Picture a nanobody resting on a bacterial polymerase beta nucleotidyltransferase domain-containing protein, and ask what would make it hold on better. The structures and binding effects discussed here may be plausible, but they are computed predictions, not measurements.

Target sequence: MAIKDTIEMVKDKIVHAVSPDKIILFGSQATGMATEESDIDMLVIWNSALNAHQRNMFLSRLFPGRDFSLDIFAFTNEESDKLKNVPGTILYEAFHNGIVIYG

Starting nanobody: EVQLVESGGGLVQPGGSLRLSCAASGYTVDELDNGWYRQAPGKGREFVAAILRIGYTGYADSVKGRFTISRDNSKNTVYLQMNSLRAEDTAVYYCAAFDGRSSRRSYWGQGTQVTVSS

Folding the sequences together gives this model.
């Protein structure tokens, strides 16, 4: 499966499972620096019923037995608003260097 | 309009059990994600348990193994079964519903008091 198709499949599964506000692709897949071994990095803005630990655990387990490298970082809008303009955070990297792929 | 009404709170001794109910109207309980939160006096609101619309359940570490969230679509009700209650479980318990997209579309009940005391 091509990496672009994998990114689309991951996005679609997250959207169907949790109905998030936004998904941002970031890291090497967003900057064009990706190799065949590069991770897929996604930030998910999801105003969840679950706490931070539980929503991250749920999202990571949506893709059991996968053959691709995937990191999902989930935050509520309130959480992201506090940190998206703070350099050095994942939120800063995603919002400044990422590509919105949903929302 | 979405409305949530909690019931089943009360006074109970340590080690006892209570079952909280959250009667929902304006949606069916498998259309949104539902959760239970609690707030002790002088403290912030804390996550207790959630059941997502797809059926996944998650629990705070402090209640895992003692509390069970469930729902009954025929009664349009979400439940929290609380066993092995401890003094630290004393709080006002709130039922909530979330659509996942907008922070403005979270819905909250008025709360029900649970007091665990000797």
């Amino acid at each position: 499966m091509a990496i672009k198709d994998t990114i689309e499949m991951v996005k679609d599964k997250i959207v169907h499972a949790v109905s998030p506000d936004k998904i941002i692709l970031f890291g090497s897949q967003a900057t064009g620096m990706a190799t065949e071994e590069s991770d897929i990095d996604m930030l998910v803005i999801w105003n969840s019923a679950l706490n931070a630990h539980q929503r991250n655990m749920f999202l990571s387990r949506l893709f059991p037995g996968r053959d691709f490298s995937l990191d999902i970082f989930a935050f509520t809008n309130e959480e992201s608003d506090k940190l998206k303009n703070v350099p050095g955070t994942i939120l800063y990297e995603a919002f400044h260097n990422g590509i919105v792929i949903y929302g | 309009e979405v409305q949530l009404v909690e019931s089943g709170g009360g006074l109970v001794q340590p080690g006892g059990s209570l079952r909280l109910s959250c009667a929902a109207s304006g949606y069916t309980v498998d259309e949104l994600d539902n959760g239970w939160y609690r707030q002790a006096p002088g403290k912030g609101r804390e996550f207790v348990a959630a059941i997502l619309r797809i059926g996944y359940t998650g629990y705070a570490d402090s209640v895992k193994g003692r509390f069970t969230i469930s729902r009954d679509n025929s009664k349009n009700t979400v439940y929290l079964q609380m066993n092995s209650l401890r003094a630290e479980d004393t709080a006002v318990y709130y039922c909530a519903a979330f659509d996942g997209r907008s922070s403005r579309r979270s819905y909250w009940g008025q709360g029900t008091q649970v007091t665990v005391s000797s």

How does the starting design sit? CDR2 covers a greasy patch: binder L52, I54 and Y56 lie against target F58, with target A17, L50 and W46 close by. The framework helps, as binder Y37 hydrogen-bonds to the backbone of target A49 and F47 rests on target A49, L50 and N51. In CDR3, binder F98 covers target S48 and A49, G100 pairs backbone to backbone with target N47, and R101 lies along target D21. This design is the first parent sequence.

### Mutant 1: position 34

Problem: N34, in CDR1, has only marginal contact with target A49. What does N34->H do?

Solution: The mutant is a better predicted binder and becomes the parent sequence. Yet H34 has the same marginal contact with A49 as N34 had. Histidine is larger and carries an aromatic ring, but the contacts don't show why that helps.

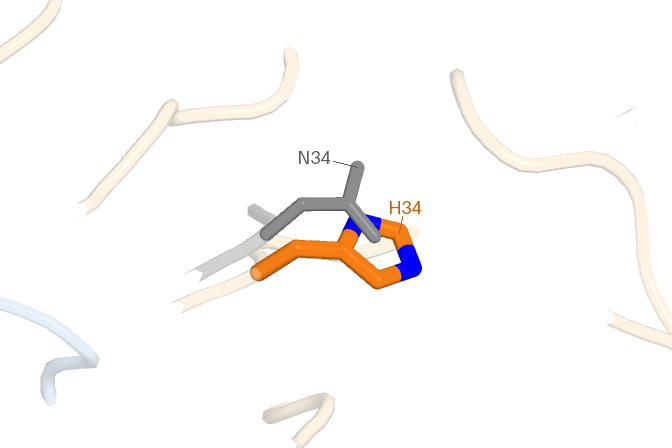
N34->H in close-up, with the old side chain gray and the new one orange; no target residue, which would be blue, is close enough to be drawn. Here and below, any dashes link polar atoms that lie close in one sampled model; the text goes by what most predictions agree on, which may be fewer bonds.

### Mutant 2: positions 33 and 106

Problem: D33, in CDR1, lies at the edge of target W46 and A49, while S106, in CDR3, has no steady target contact. What follows from D33->G with S106->N?

Solution: Predicted affinity is far lower, and the parent sequence stays. The model finds no reliable placement for this mutant, so its new contacts can't be read. Glycine removes the acidic side chain at 33, which may be part of the cost, but the two mutations came together and the blame can't be divided.

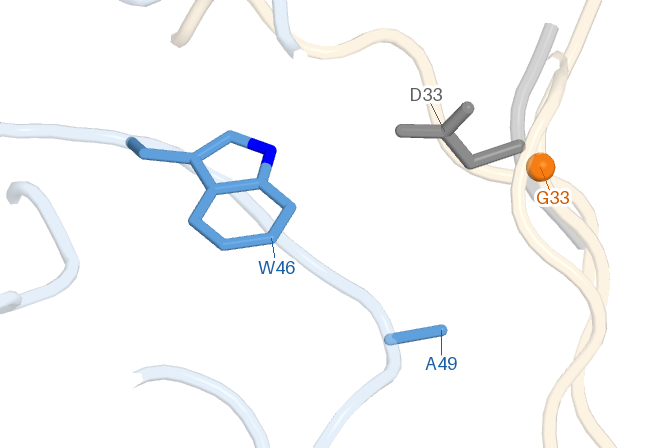
D33->G in close-up, with target W46 and A49.

### Mutant 3: positions 98 and 101

Problem: Two CDR3 residues change, F98->G and R101->K. In the parent sequence, F98 covers target S48 and A49, while R101 lies against target D21 and its backbone hydrogen-bonds to target N47. Can the loop spare these side chains?

Solution: This is a far poorer predicted binder, so the parent sequence is kept. Again no dependable pose emerges. Lysine preserves the positive charge, whereas glycine discards a whole aromatic ring; losing that ring is a likely contributor, though the pair doesn't prove it.

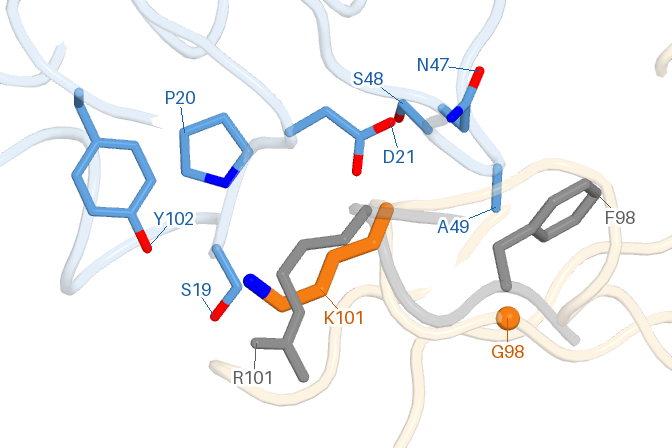
F98->G and R101->K in close-up, with target D21, N47, S48 and A49.

### Mutant 4: position 101 alone

Problem: Now R101 changes by itself, R101->T. How much does the long, charged side chain matter?

Solution: The mutant is a poorer predicted binder, and the parent sequence stands. T101 keeps the backbone hydrogen bond to target N47 but loses the contact with target D21. Arginine is positive and aspartate negative, so the lost charge attraction probably accounts for some of the drop.

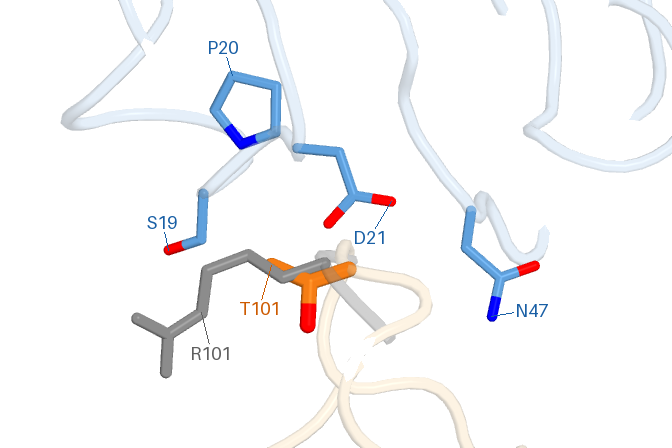
R101->T in close-up, with target D21 and N47.

### Mutant 5: position 54

Problem: I54, in CDR2, touches target A17 and F58. Leucine has the same atoms, branched differently. Does I54->L matter?

Solution: Predicted affinity is lower, and the parent sequence remains. L54 still meets A17 but no longer F58, and the backbone bond from binder R101 to target N47 disappears. New hydrogen bonds form from binder R53 to target S19, Y56 to target Q54, and the S102 backbone to target D21. The change of shape at the greasy patch may outweigh those gains.

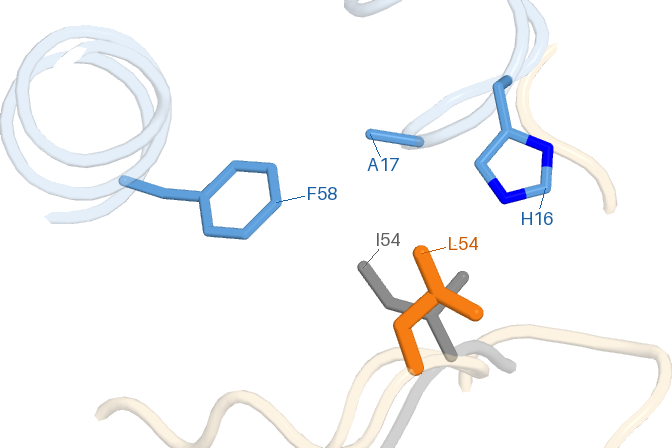
I54->L in close-up, with target A17 and F58.

### Mutant 6: positions 58 and 59

Problem: At the end of CDR2, G58 lies at the fringe of target L50 and Q54, and the Y59 backbone hydrogen-bonds to Q54. What happens with G58->S and Y59->K?

Solution: The mutant is a far poorer predicted binder; the parent sequence is unchanged. S58 gains a hydrogen bond to Q54, and binder R53 gains one to target S19. But K59 keeps only a slight contact with Q54, binder A50 and Y56 both come off target L50, and R101 loses its backbone bond to target N47. The new polar bonds apparently don't repay the lost greasy contact, though neither mutation can be blamed alone.

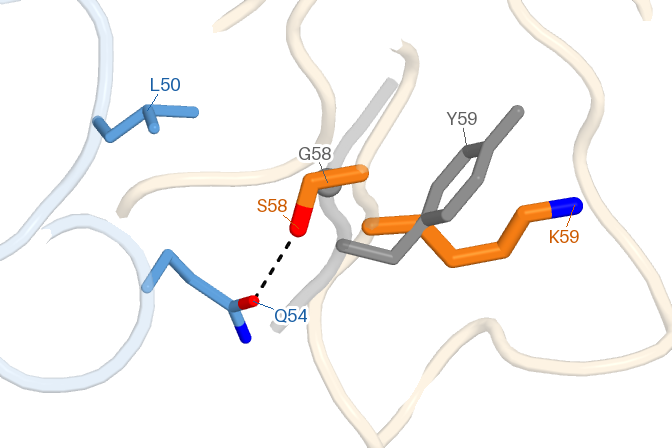
G58->S and Y59->K in close-up, with target L50 and Q54.

### Mutant 7: positions 52 and 54

Problem: L52 reaches target W46, L50 and F58, beside I54 on A17 and F58. What if one side chain grows and the other shrinks, L52->F with I54->V?

Solution: Predicted affinity falls a long way, and the parent sequence holds. The model can't place this mutant reliably. A bulkier ring at 52 and a shorter side chain at 54 may both disturb the fit, but their effects can't be separated here.

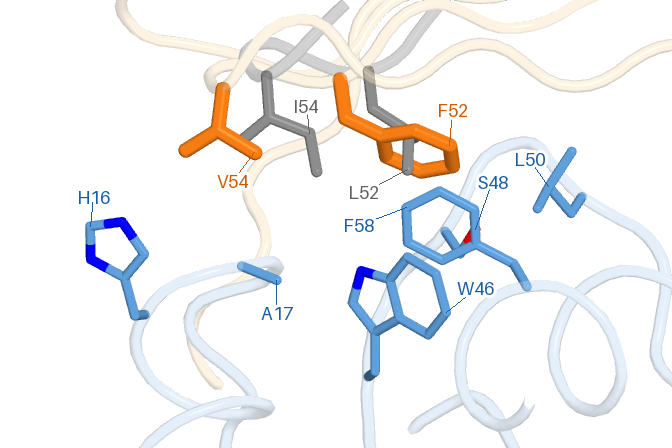
L52->F and I54->V in close-up, with target A17, W46, L50 and F58.

### Mutant 8: positions 56 and 98

Problem: Y56 lies on target L50 and F58, and F98 on target S48 and A49. Do larger aromatic side chains, Y56->W and F98->Y, do better?

Solution: No: the mutant is a poorer predicted binder, and the parent sequence stays. Oddly, both side chains reach further. W56 adds target Q54 to its contacts, and Y98 adds target N47. The contacts alone don't explain the decline.

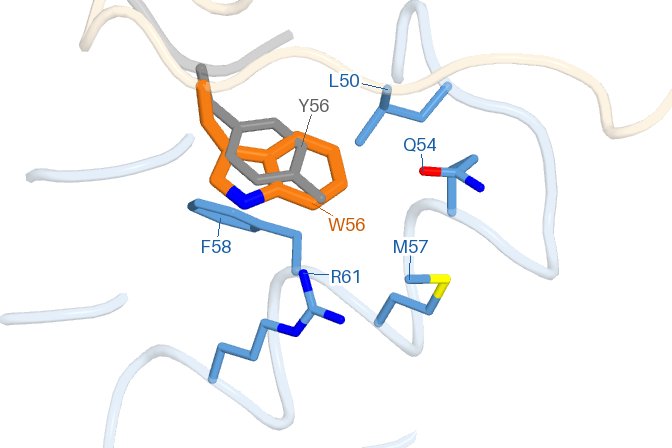
Y56->W in close-up, with target L50, Q54 and F58.

### Mutant 9: positions 33 and 106 again

Problem: S106->N returns, this time with D33->E, which keeps the acid but lengthens its side chain. What changes?

Solution: This is a better predicted binder, and it becomes the parent sequence. E33 hydrogen-bonds to target W46 and S48 and to the backbone of target A49, and also lies against W46. N106 hydrogen-bonds to target N47. Elsewhere, Y56 swaps its contact with target L50 for a hydrogen bond to target R61, R53 bonds to target S19, and the backbone link to N47 passes from R101 to D99.

Glutamate's extra length likely helps it reach. With N106 present in both mutants, E33 clearly ranks above G33, but the separate value of N106 stays unknown.

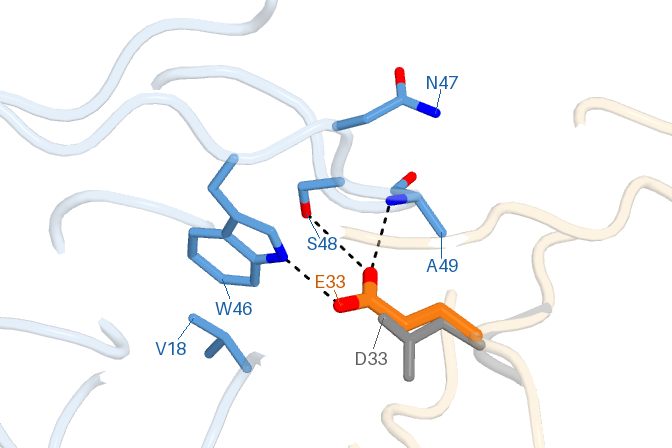
D33->E in close-up, with target W46, S48 and A49.

### Mutant 10: positions 58 and 98

Problem: In the new parent sequence, F98 rests on target A49, and G58 still lies at the fringe of target L50 and Q54. What do G58->L and F98->S do?

Solution: Predicted affinity is far lower, so the parent sequence is retained. No trustworthy pose results. Serine is small and polar where a greasy ring had been, a plausible loss, but leucine's added bulk at 58 could matter as well.

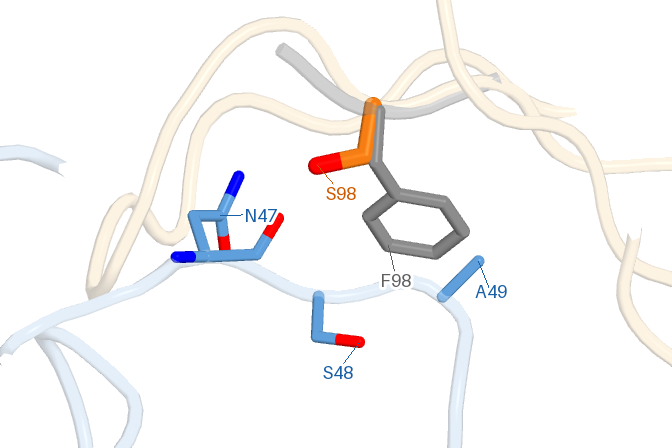
F98->S laid onto the earlier design's pose, with target N47, S48 and A49.

### Mutant 11: position 35

Problem: G35, in CDR1, just grazes target A49. Is there room for G35->I?

Solution: The mutant is a far poorer predicted binder, and the parent sequence stays. Its placement is unreliable. Isoleucine puts a bulky side chain where there was none, so crowding is a reasonable suspicion.

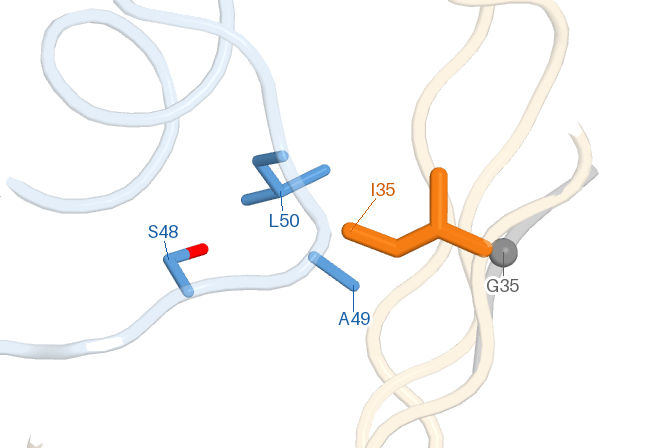
G35->I laid onto the earlier design's pose, with target S48, A49 and L50.

### Mutant 12: positions 56 and 59

Problem: Y56 now touches target F58 and hydrogen-bonds to target R61. What if both CDR2 tyrosines go, Y56->N and Y59->G?

Solution: Predicted affinity drops sharply; the parent sequence is kept. N56 still meets F58 but loses R61, while G59 keeps its backbone bond to target Q54. Binder E33 moves from target W46 to S48, Y37 trades its hydrogen bond for simple contact with A49, and F47 shifts from L50 to A49. Losing tyrosine's large ring may loosen the site, though the pair leaves the shares unsettled.

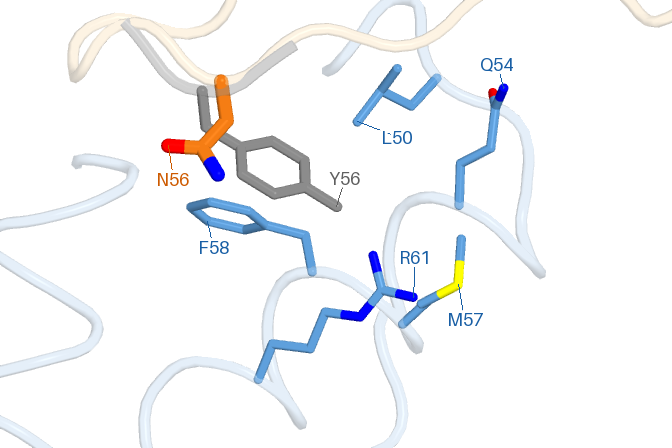
Y56->N in close-up, with target F58 and R61.

### Mutant 13: positions 52 and 100

Problem: L52->F comes back, now with G100->S in CDR3, where G100 pairs backbone to backbone with target N47. How does this pair fare?

Solution: It is a far poorer predicted binder, and the parent sequence is unchanged. The pose is again unsettled. Extra bulk at either position could interfere, and nothing here tells the two apart.

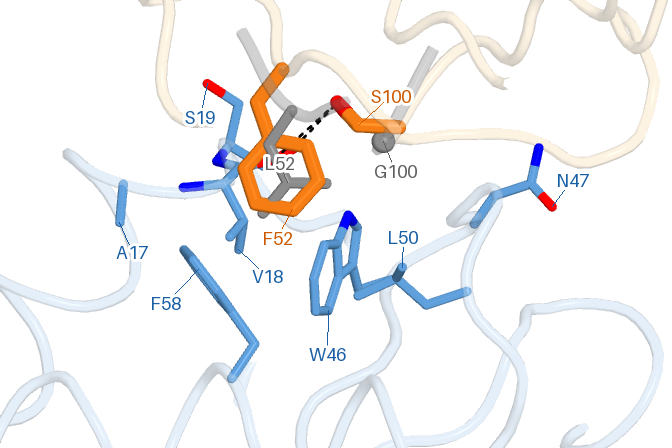
L52->F and G100->S in close-up, with target W46, N47, L50 and F58.

### Mutant 14: position 98 alone

Problem: F98->Y adds just one hydroxyl to the ring. Is that harmless?

Solution: Far from it: predicted affinity is much lower, and the parent sequence stays. Y98 keeps target A49 and adds S48, but binder F47 loses target Q54 and Y56 loses its hydrogen bond to target R61. The added polar group may unsettle the surrounding fit.

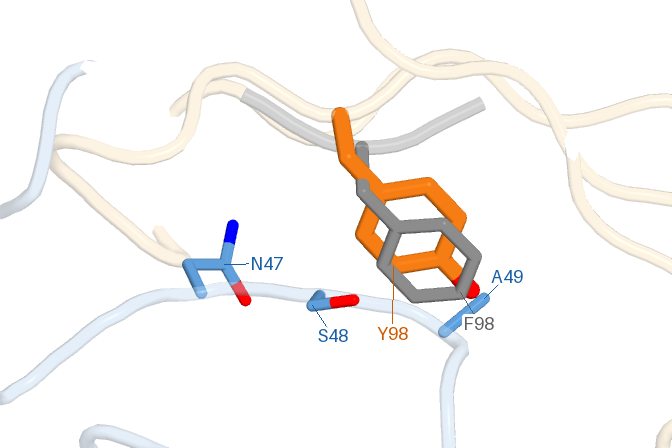
F98->Y in close-up, with target N47, S48 and A49.

### Mutant 15: position 56, methionine

Problem: Methionine is greasy and long but has no ring. Can Y56->M stand in for tyrosine?

Solution: The mutant is a far poorer predicted binder; the parent sequence remains. No firm pose appears. Methionine lacks both the ring and the hydroxyl, and either absence could hurt.

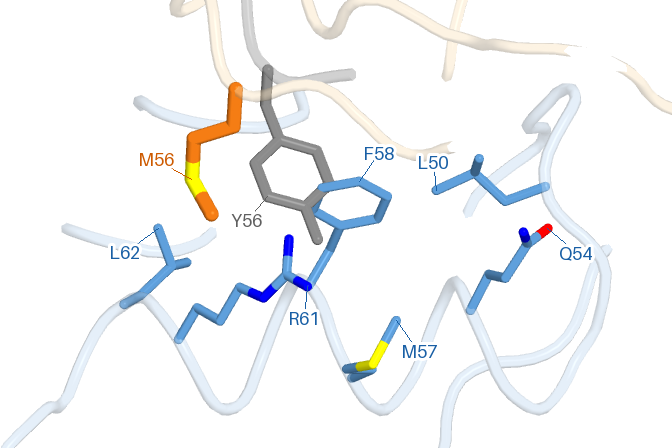
Y56->M in close-up, with target L50, F58 and R61.

### Mutant 16: position 56, valine

Problem: And a smaller greasy side chain, Y56->V?

Solution: Predicted affinity is again far lower, leaving the parent sequence in place. V56 still touches target F58 but has no hydrogen bond to target R61. Greasy contact alone seems insufficient here.

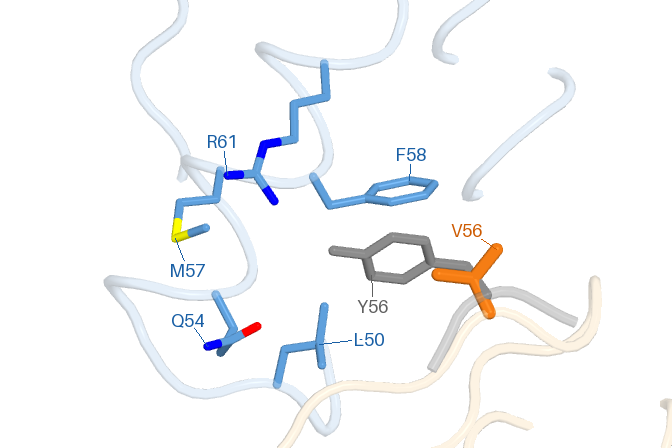
Y56->V in close-up, with target F58 and R61.

### Mutant 17: positions 102 and 106

Problem: In CDR3, the S102 backbone and N106 both hydrogen-bond to target N47. What do S102->A and N106->I change?

Solution: The mutant is a far poorer predicted binder, and the parent sequence stands. Both bonds to N47 vanish: A102 lies on target D21 instead, and I106 only skims N47. Isoleucine's side chain can't hydrogen-bond, which probably contributes, but the mutations aren't separated.

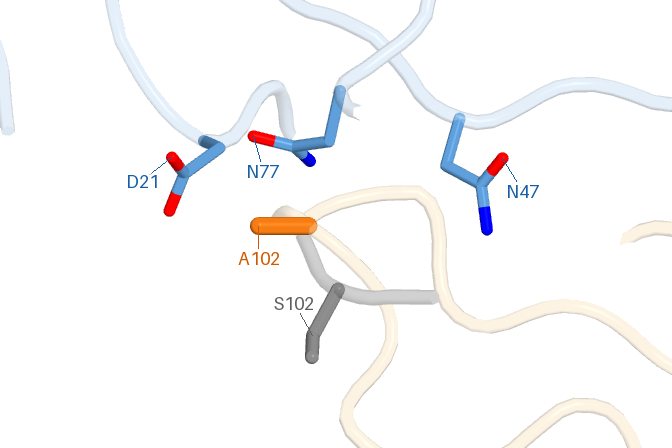
S102->A in close-up, with target D21 and N47.

### What the target wants

The best design is the parent sequence set by mutant 9, carrying N34->H, D33->E and S106->N. It is a far better predicted binder than the starting design.

Final nanobody: EVQLVESGGGLVQPGGSLRLSCAASGYTVDELEHGWYRQAPGKGREFVAAILRIGYTGYADSVKGRFTISRDNSKNTVYLQMNSLRAEDTAVYYCAAFDGRSSRRNYWGQGTQVTVSS

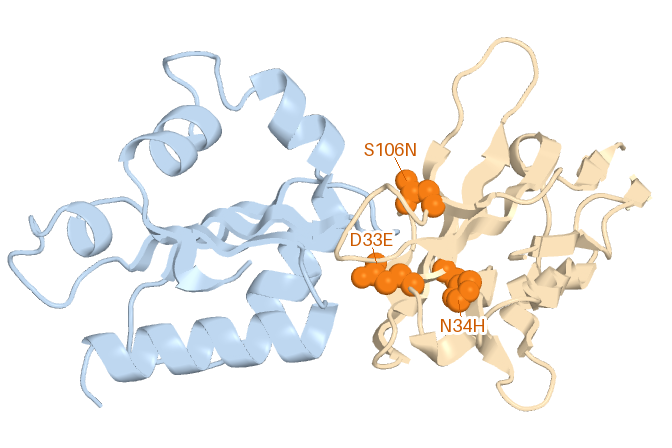
The whole final complex, with the target pale blue, the binder pale orange, and the side chains that differ from the start as orange spheres.

The predictions favor a binder that matches a greasy patch and a polar edge together. For target A17, L50 and F58, they favor isoleucine at 54 and leucine at 52; phenylalanine at 52 appears only in losing pairs. At 56 they favor tyrosine, which meets F58 and R61: methionine and valine each fare far worse alone, and tryptophan and asparagine lose in pairs.

Along target W46 to A49, they favor a long acid at 33 and a plain phenylalanine at 98, where even an added hydroxyl is costly. Asparagine at 106 suits target N47, though its own share is unproven. Arginine at 101 suits the acidic D21 better than threonine does. Histidine at 34 helps for reasons the contacts don't reveal.

What should be avoided? Bulk at 35, above all. Changes at 58, 59, 100 and 102 also look risky, but they were tried only in pairs, so that caution is tentative.